Designing an antibody Fv against a STAS domain protein

A tryptophan on a helix is the landmark of this site on a STAS domain-containing protein from Sphingomonadaceae. Nearby lie leucines, prolines, alanines and a glutamine, with histidines and an acidic chain end at the margins.

Target sequence: MPIRLFKRKAVLSGEVDVETAETLHAWLIEAPGRTIDLGGCTHIHPACVQVVLASGAPVLALPADADLHGWLAPLFSPD

Starting Fv: VH: QVQLQQSGAELARPGASVKLSCKATGYTSDFHMMQWVKQRPGQGMEWIGAIFEFFGTTRYTQKFKGKATLTADKSSSTAFMQLRSLASEDSAVYYCARVVFLEFSLTELYWGQGTTLTVSS VL: QAVVTQESALTTSPGETVTLTCRSSTGAGALIYGLNWVQEKPDHLFTGLIGGGNKRNPGVPARFSGSLIGDKAALTITGAQTEDEAIYFCALLRRARLVFGGGTKLTVL

Folding the sequences together gives this model.
């Protein structure tokens, strides 16, 4: 499954499409204090990137793929 | 291609408020955010904040919290910035800039033509 | 807090190749996908040139290209033209904000 939802963490894996972004968005707005793990992603649709970025939720892990990691790291770096 | 049309020049008195607009036209993806930037003569580009129009979520630099309010009207594809309690240091050119997220780790950045704000007594 | 640094000024001549550089205090890892190049011409005319992933924006002349050279992002103008005289900003997209460099004034004589 491209998304697994726990009480306070969402774990995304494989190819993350627009439907997964909608599921993630609905889950993020249900409660504050939720976190996201992108470490298992091999592809991530721009809709999902926007959902994660707009939410402000902490991103606990980034994909291992060098191009994907390079893209996502500046967007989700802690400050 | 995306085009950003900003509202016309503004002349305001100290203490007033102004609401600037930025309308997006042309092909746009659903996956974007609008940035707002201030430029004064001899000073570089100063980031004010951003809005994710679809969600209404906003971000501000600390300096502009309480000064600027970002809103959007999705039905008209228009973003707004209200500046309150205007002072002479608010005289500047204000730009909207759109970040468009594309597949395959690509982005594009588009700019409005700027709105000149003059605050004078 | 990221700091983006650029040359303050460069001079070139029509037909020459010139390279502008930009570096981030956060290191080179963010520059390929997060760094954007913007041209400012007189009367505050801003044009996005190169987006994340070194993608040339639609309509931007092919003489403009983006790359990574060592630890710096580079904007190369191959065969500079007199209308390329402008200020060039790099803008790093980080989190949800643009972090600007100070700009490079390019003179074409």
């Amino acid at each position: 499954m491209p998304i697994r939802l726990f009480k306070r963490k969402a774990v995304l894996s494989g190819e993350v499409d627009v439907e997964t972004a909608e599921t993630l968005h609905a889950w993020l707005i249900e409660a504050p204090g939720r976190t996201i793990d992108l470490g298992g992603c091999t592809h991530i649709h721009p809709a999902c990137v926007q959902v994660v970025l707009a939410s402000g939720a902490p991103v606990l892990a980034l994909p291992a793929d060098a191009d994907l990691h390079g893209w996502l790291a500046p967007l989700f770096s802690p400050d | 291609q995306v085009q950003l049309q900003q509202s016309g020049a503004e002349l305001a008195r100290p203490g007033a408020s102004v609401k600037l607009s930025c309308k997006a036209t042309g092909y746009t993806s659903d996956f974007h955010m609008m940035q707002w930037v201030k430029q004064r003569p001899g000073q570089g580009m100063e980031w004010i904040g951003a809005i994710f129009e679809f969600f209404g979520t906003t971000r501000y630099t600390q300096k502009f919290k309480g000064k600027a309010t970002l809103t959007a009207d999705k039905s008209s594809s228009t973003a707004f910035m209200q500046l309150r309690s205007l002072a002479s240091e608010d005289s500047a050119v204000y730009y909207c800039a759109r970040v468009v997220f594309l597949e395959f780790s690509l982005t594009e950045l588009y700019w409005g033509q700027g709105t000149t704000l003059t605050v004078s007594s | 807090q990221a700091v983006v640094t650029q040359e303050s000024a460069l001079t070139t001549s029509p037909g020459e190749t010139v390279t502008l550089t930009c570096r981030s205090s956060t290191g080179a890892g963010a520059l390929i996908y997060g760094l954007n190049w913007v041209q400012e011409k007189p009367d505050h005319l801003f044009t996005g040139l190169i987006g994340g992933g070194n993608k040339r924006n639609p309509g931007v002349p092919a003489r403009f290209s983006g790359s990574l050279i060592g630890d710096k992002a580079a904007l190369t103008i191959t065969g500079a033209q007199t209308e390329d005289e402008a200020i060039y900003f790099c803008a790093l997209l980080r989190r949800a904000r643009l972090v600007f460099g100070g700009g490079t004034k390019l003179t074409v004589l």

The structures here are modelled, and every verdict on binding is a prediction drawn from them, not a measurement. Binder residues carry VH or VL, while unprefixed residues are the target's. Numbering runs sequentially along each chain, and each mutant is built on and compared with the best design so far.

1. What do VH Phe31→Val and VH Phe104→Tyr do? Result: Predicted binding is improved, and both are kept. In CDR-H1, valine retains Pro46 and Ala47 and trades His45 for Gln50. In CDR-H3, tyrosine rests against His43, where phenylalanine had no steady partner. Either could explain the gain.

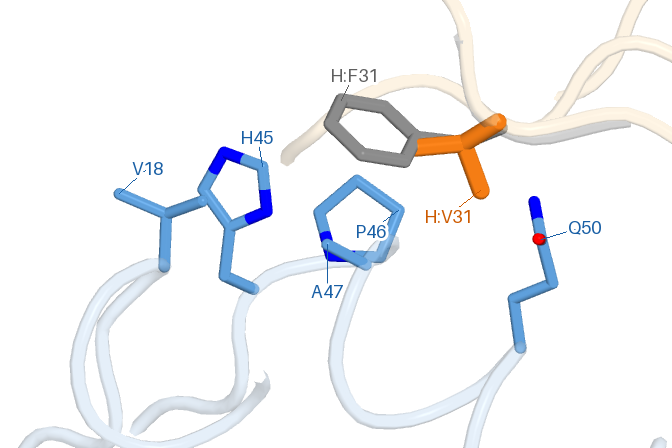
VH Phe31→Val by Pro46, Ala47 and Gln50, with the old side chain gray, the new orange and target residues blue. Throughout, dashed lines are the polar contacts of just the one model drawn; the discussion ignores those that don't recur across predictions.

2. How do VH Val31→Ile, VH Thr57→Val, VH Phe101→Asp and VL Tyr33→Gln fare? Result: Computed binding goes down sharply, with no reliable pose. The aspartate would put a charge near hydrophobic Leu53, Trp71 and Leu75, while glutamine replaces a ring that lay along Asp67, Gly70 and Trp71. Both are plausible costs.

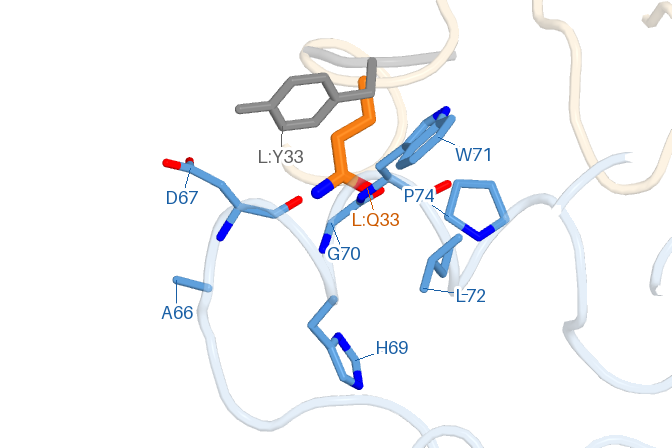
VL Tyr33→Gln, overlaid on the earlier pose beside Asp67, Gly70 and Trp71.

3. What about VL Ile32→Tyr and VL Gly34→Ile in CDR-L1? Result: The modelled interface deteriorates greatly. Isoleucine reaches Pro74 and tyrosine finds no lasting partner, while VH Phe55 loses Gln50 and Ala54. The pair may disturb how the Fv sits.

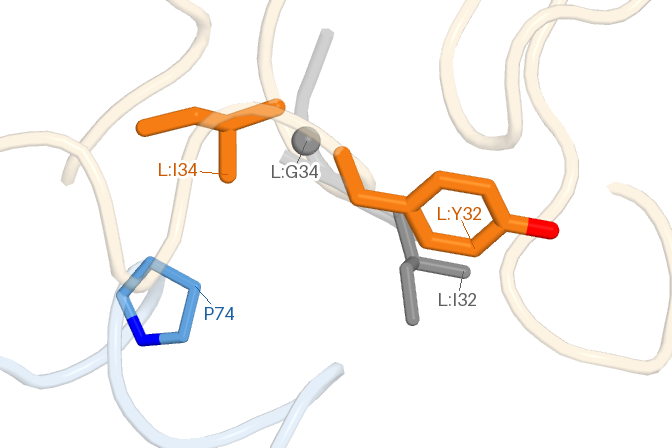
VL Gly34→Ile and VL Ile32→Tyr with Pro74.

4. What follows from VH Arg59→Gly, VH Leu102→Ser, VH Glu103→Asp and VH Ser105→Pro? Result: This mutant is far less likely to bind, by the model, and its placement is uncertain. Glycine cannot replace the arginine's hydrogen bonds to the Leu53 and Ala54 backbone. Aspartate may also fall short of His43, and proline may distort CDR-H3.

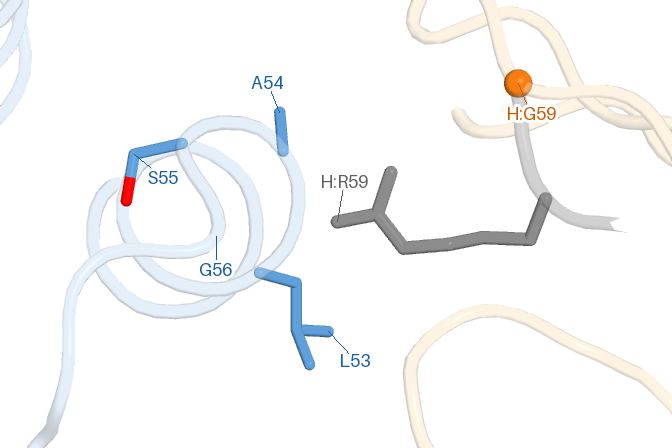
VH Arg59→Gly beside Leu53 and Ala54.

5. What do VH Phe54→Gln and VL Arg95→Asn bring? Result: Computed binding goes up, and both carry forward. In CDR-L3, asparagine keeps the hydrogen bonds to the Pro74 and Ser77 backbone but gives up packing against Asp79. VH position 54 has no steady contact before or after, so the contacts leave the gain unexplained.

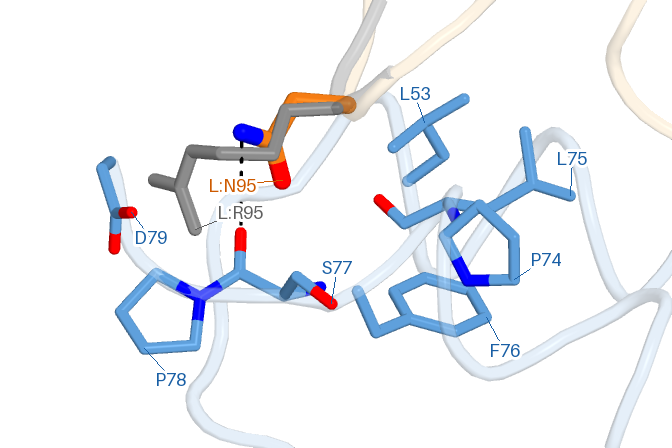
VL Arg95→Asn near Pro74, Ser77 and Asp79.

6. How do VH Arg59→Leu and VL Tyr33→Phe compare? Result: Predicted binding is greatly reduced, and no dependable pose emerges. Leucine lacks the group that bonded to the Leu53 and Ala54 backbone, and phenylalanine lacks the hydroxyl for Asp67. Losing either polar link may matter.

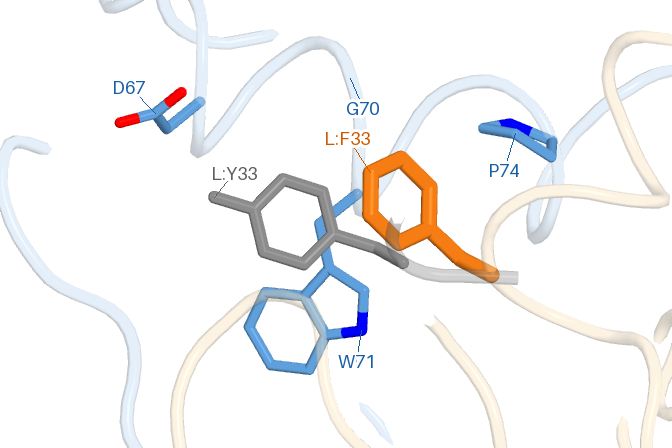
VL Tyr33→Phe beside Asp67, Gly70 and Trp71.

7. What happens with VH Leu102→Ile, VH Ser105→Ala, VL Arg94→Tyr and VL Asn95→Lys? Result: The set is computed to be unfavorable. The salt bridge to Asp79 passes from VL position 94 to the new lysine, tyrosine meets Pro74, and alanine still touches Trp71. VH Glu103 loses its packing against His45 and Pro46, which may outweigh the added contacts.

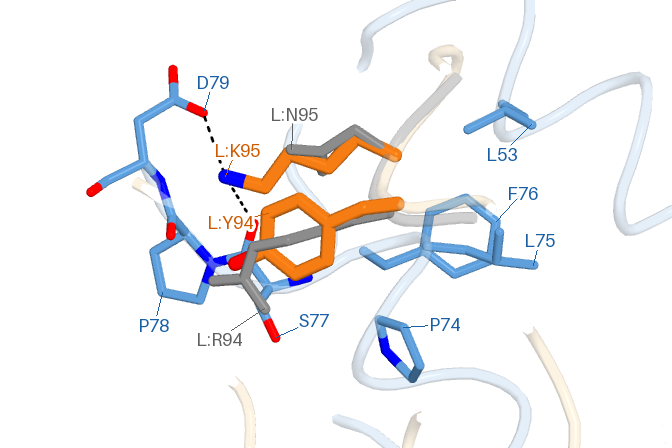
VL Asn95→Lys and VL Arg94→Tyr along Pro74 to Asp79.

8. What is the effect of VH Val31→Tyr and VH Ser105→Gly? Result: Predicted binding is essentially unchanged, and neither is kept. Tyrosine covers His45, Pro46 and Ala47, as the original phenylalanine did, while glycine only grazes Trp71. VH Asp30 gains a backbone hydrogen bond to Gln50 and VH Tyr104 leaves His43, so gains and losses may cancel.

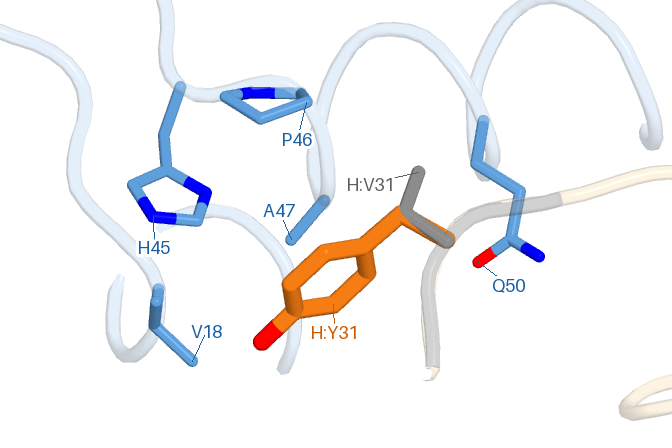
VH Val31→Tyr by His45, Pro46 and Ala47.

9. What about VH Val31→Pro, VH Phe55→Ala, VH Arg59→His and VL Gly29→Ala? Result: Computed binding drops steeply, leaving no trustworthy pose. In CDR-H2, alanine removes a ring spanning His25, Gln50, Val51 and Ala54, and histidine probably cannot match arginine's reach to the target backbone. The individual effects cannot be separated.

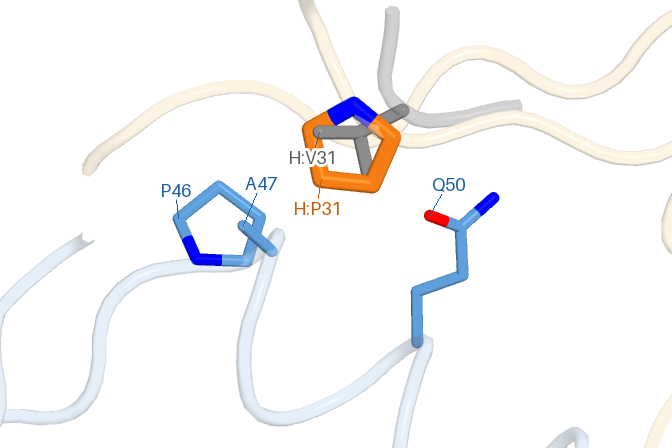
VH Val31→Pro, overlaid on the earlier pose near Pro46, Ala47 and Gln50.

10. How do VH Phe52→Arg and VL Gly29→Met fare? Result: By the model, binding is much less likely, and the pose is unresolved. The CDR-H2 phenylalanine lay against Gln50, Leu53 and Ala54, a largely nonpolar patch that probably suits a charge poorly. Methionine adds bulk where glycine merely brushed Gly70.

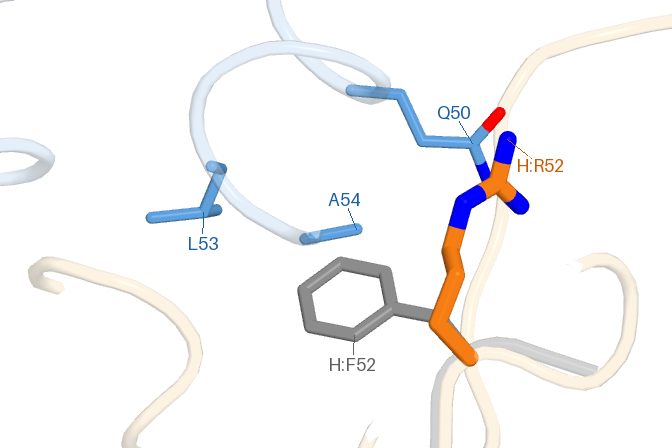
VH Phe52→Arg, overlaid on the earlier pose by Gln50, Leu53 and Ala54.

11. What do VH Val31→Leu and VL Asn95→Tyr do? Result: The pair is computed to be strongly unfavorable. Leucine loses Pro46. Tyrosine leans on Phe76, its backbone hydrogen bond moves from Pro74 to Leu75, and the Ser77 bond disappears. VH Arg59 also releases Ala54, suggesting that the larger side chains unsettle the wider fit.

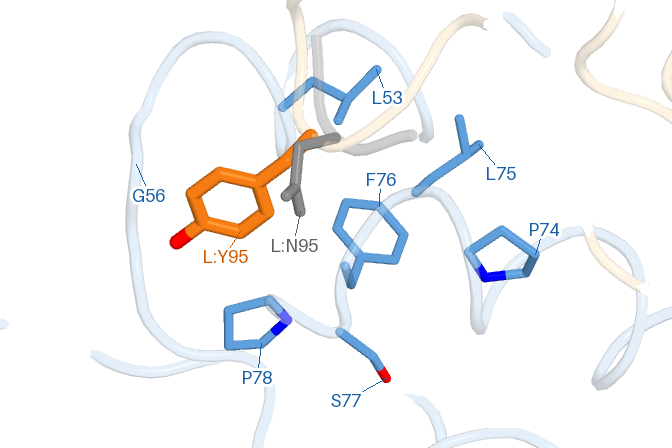
VL Asn95→Tyr near Pro74, Leu75, Phe76 and Ser77.

12. What comes of VH Leu102→Gly and VL Gly29→Val? Result: The modelled interface deteriorates. Both positions only skim the target before and after, but VH Tyr104 moves from His43 to Leu68 and VL Ala30 loses Pro74. The cost may be indirect, since adding or removing glycine changes the shapes a loop can adopt.

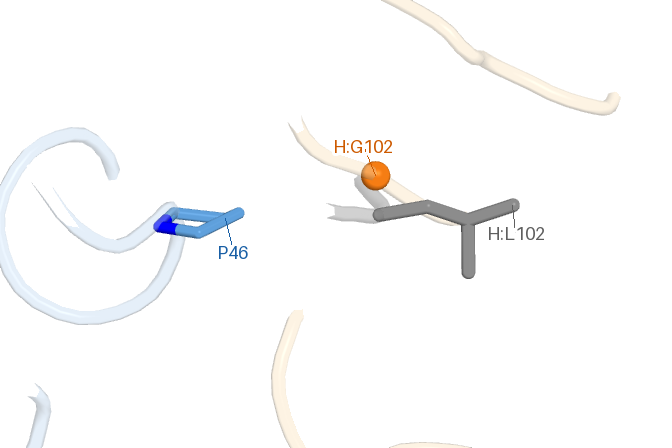
VH Leu102→Gly beside Pro46.

13. How do VH Val31→Pro, VH Phe52→Leu, VH Phe101→Ile and VH Tyr104→Asn compare? Result: Predicted binding is much reduced. Proline retains only Ala47, leucine exchanges Leu53 for Val51, and asparagine lets go of His43. Isoleucine's packing against Pro46 and Gln50 apparently cannot compensate.

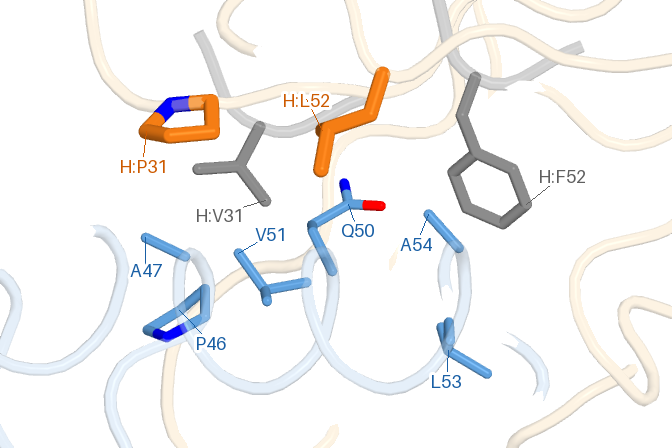
VH Phe52→Leu and VH Val31→Pro with Ala47, Gln50, Val51 and Leu53.

14. What about VH Phe52→Met and VH Phe55→Trp? Result: Computed binding goes far down. Methionine misses Leu53 and tryptophan misses Ala54, though both still touch Gln50. Since both are hydrophobic, this helix face seems to select for shape as well.

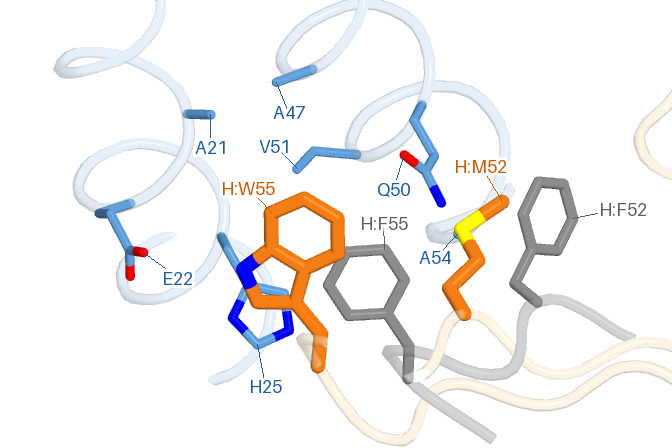
VH Phe55→Trp and VH Phe52→Met by His25, Gln50, Val51 and Ala54.

15. What follows from VH Asp30→Thr, VH His32→Gly, VH Ser105→Asn and VL Leu31→Gly? Result: The modelled interface improves, and all are kept. Threonine gains a backbone hydrogen bond to Gln50, and VH Gly32 preserves its own without a side chain. Asparagine touches Leu68 as well as Trp71, while VL position 31 has no steady contact. Elsewhere, VH Phe101 settles against Leu53 and Trp71, and VH Thr107 hydrogen-bonds to Trp71. Fuller enclosure of the tryptophan may help, but no single mutation can be credited.

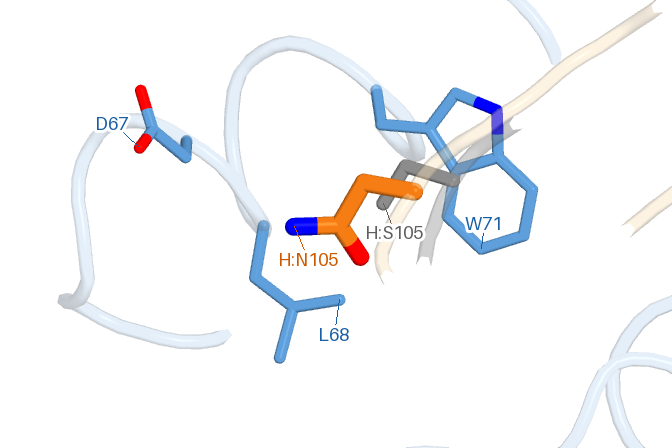
VH Ser105→Asn beside Leu68 and Trp71.

16. What do VH Asn105→Ser and VL Gly34→Ile bring? Result: Computed binding stays about level, and neither is adopted. Serine gives up Leu68, while isoleucine reaches Trp71 and Pro74. These changes may offset each other, or both may matter little. The isoleucine, also present in mutant 3, appears tolerable in this setting.

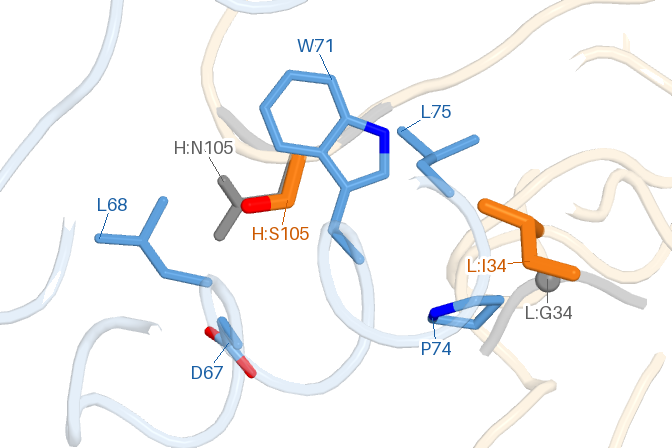
VH Asn105→Ser and VL Gly34→Ile around Leu68, Trp71 and Pro74.

17. What happens with VH Phe52→Ser and VH Glu103→Val? Result: The modelled interface deteriorates severely, and the pose shifts. Serine holds only Ala54, and valine cannot supply glutamate's hydrogen bond to His43. VH Phe55 slides from Gln50 toward Leu28 and Ile29, as though the Fv has lost its anchoring.

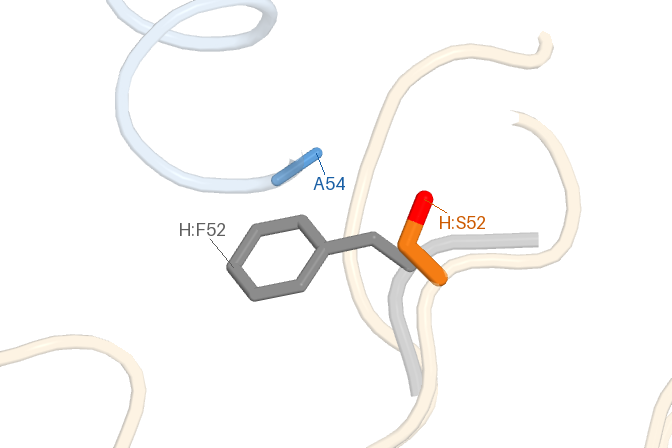
VH Phe52→Ser near Ala54, with the old binder overlaid on the new pose.

18. How do VH Glu103→Thr, VL Ala30→Leu, VL Arg94→Tyr and VL Asn95→Ile fare? Result: The combination is computed to be highly unfavorable, with no credible pose. Threonine is probably too short for His43, and isoleucine cannot make asparagine's side-chain hydrogen bonds to Ser77 and Asp79. The arginine that bonded to the Pro78 backbone is gone too.

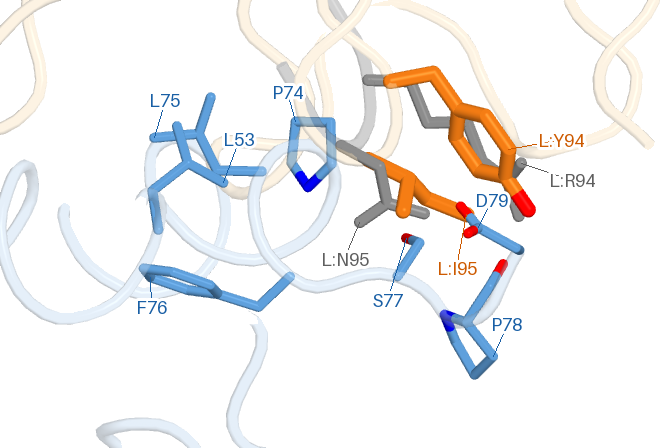
VL Asn95→Ile and VL Arg94→Tyr, overlaid on the earlier pose along Pro74 to Asp79.

The best design overall is mutant 15, which also carries the mutations of mutants 1 and 5. Its predicted binding is far better than the starting design's, and its interface is modelled with confidence.

Final Fv: VH: QVQLQQSGAELARPGASVKLSCKATGYTSTVGMMQWVKQRPGQGMEWIGAIFEQFGTTRYTQKFKGKATLTADKSSSTAFMQLRSLASEDSAVYYCARVVFLEYNLTELYWGQGTTLTVSS VL: QAVVTQESALTTSPGETVTLTCRSSTGAGAGIYGLNWVQEKPDHLFTGLIGGGNKRNPGVPARFSGSLIGDKAALTITGAQTEDEAIYFCALLRNARLVFGGGTKLTVL

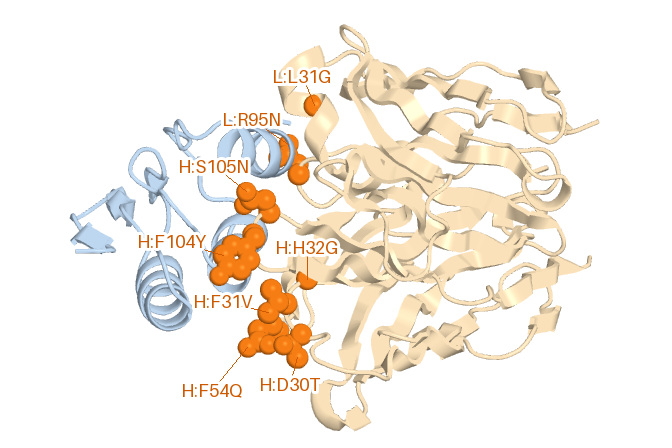
The final complex, with the target pale blue, the binder pale orange and side chains that differ from the start as orange spheres.

What does this target want from a binder? The predictions favor phenylalanines at VH 52 and VH 55 against the helix face from Gln50 to Ala54, with VH Arg59 bonding to its backbone. In CDR-H1, they favor main-chain hydrogen bonds to Gln50 on either side of VH Val31, where tyrosine also appears tolerated. Around Trp71, the preferred arrangement combines the rings of VH Phe101 and VL Tyr33 with small polar residues at VH 105 and VH 107. At the margins, VH Glu103 and VH Tyr104 engage His43, while VL Arg94 and VL Asn95 offer hydrogen bonds to the target's tail.

Because the mutations come in groups, what to avoid is an inference. Still, every mutant that replaces VH Phe52, VH Phe55, VH Arg59, VH Phe101, VH Glu103 or VL Tyr33 is predicted to bind far less well, even when the substitute is chemically similar.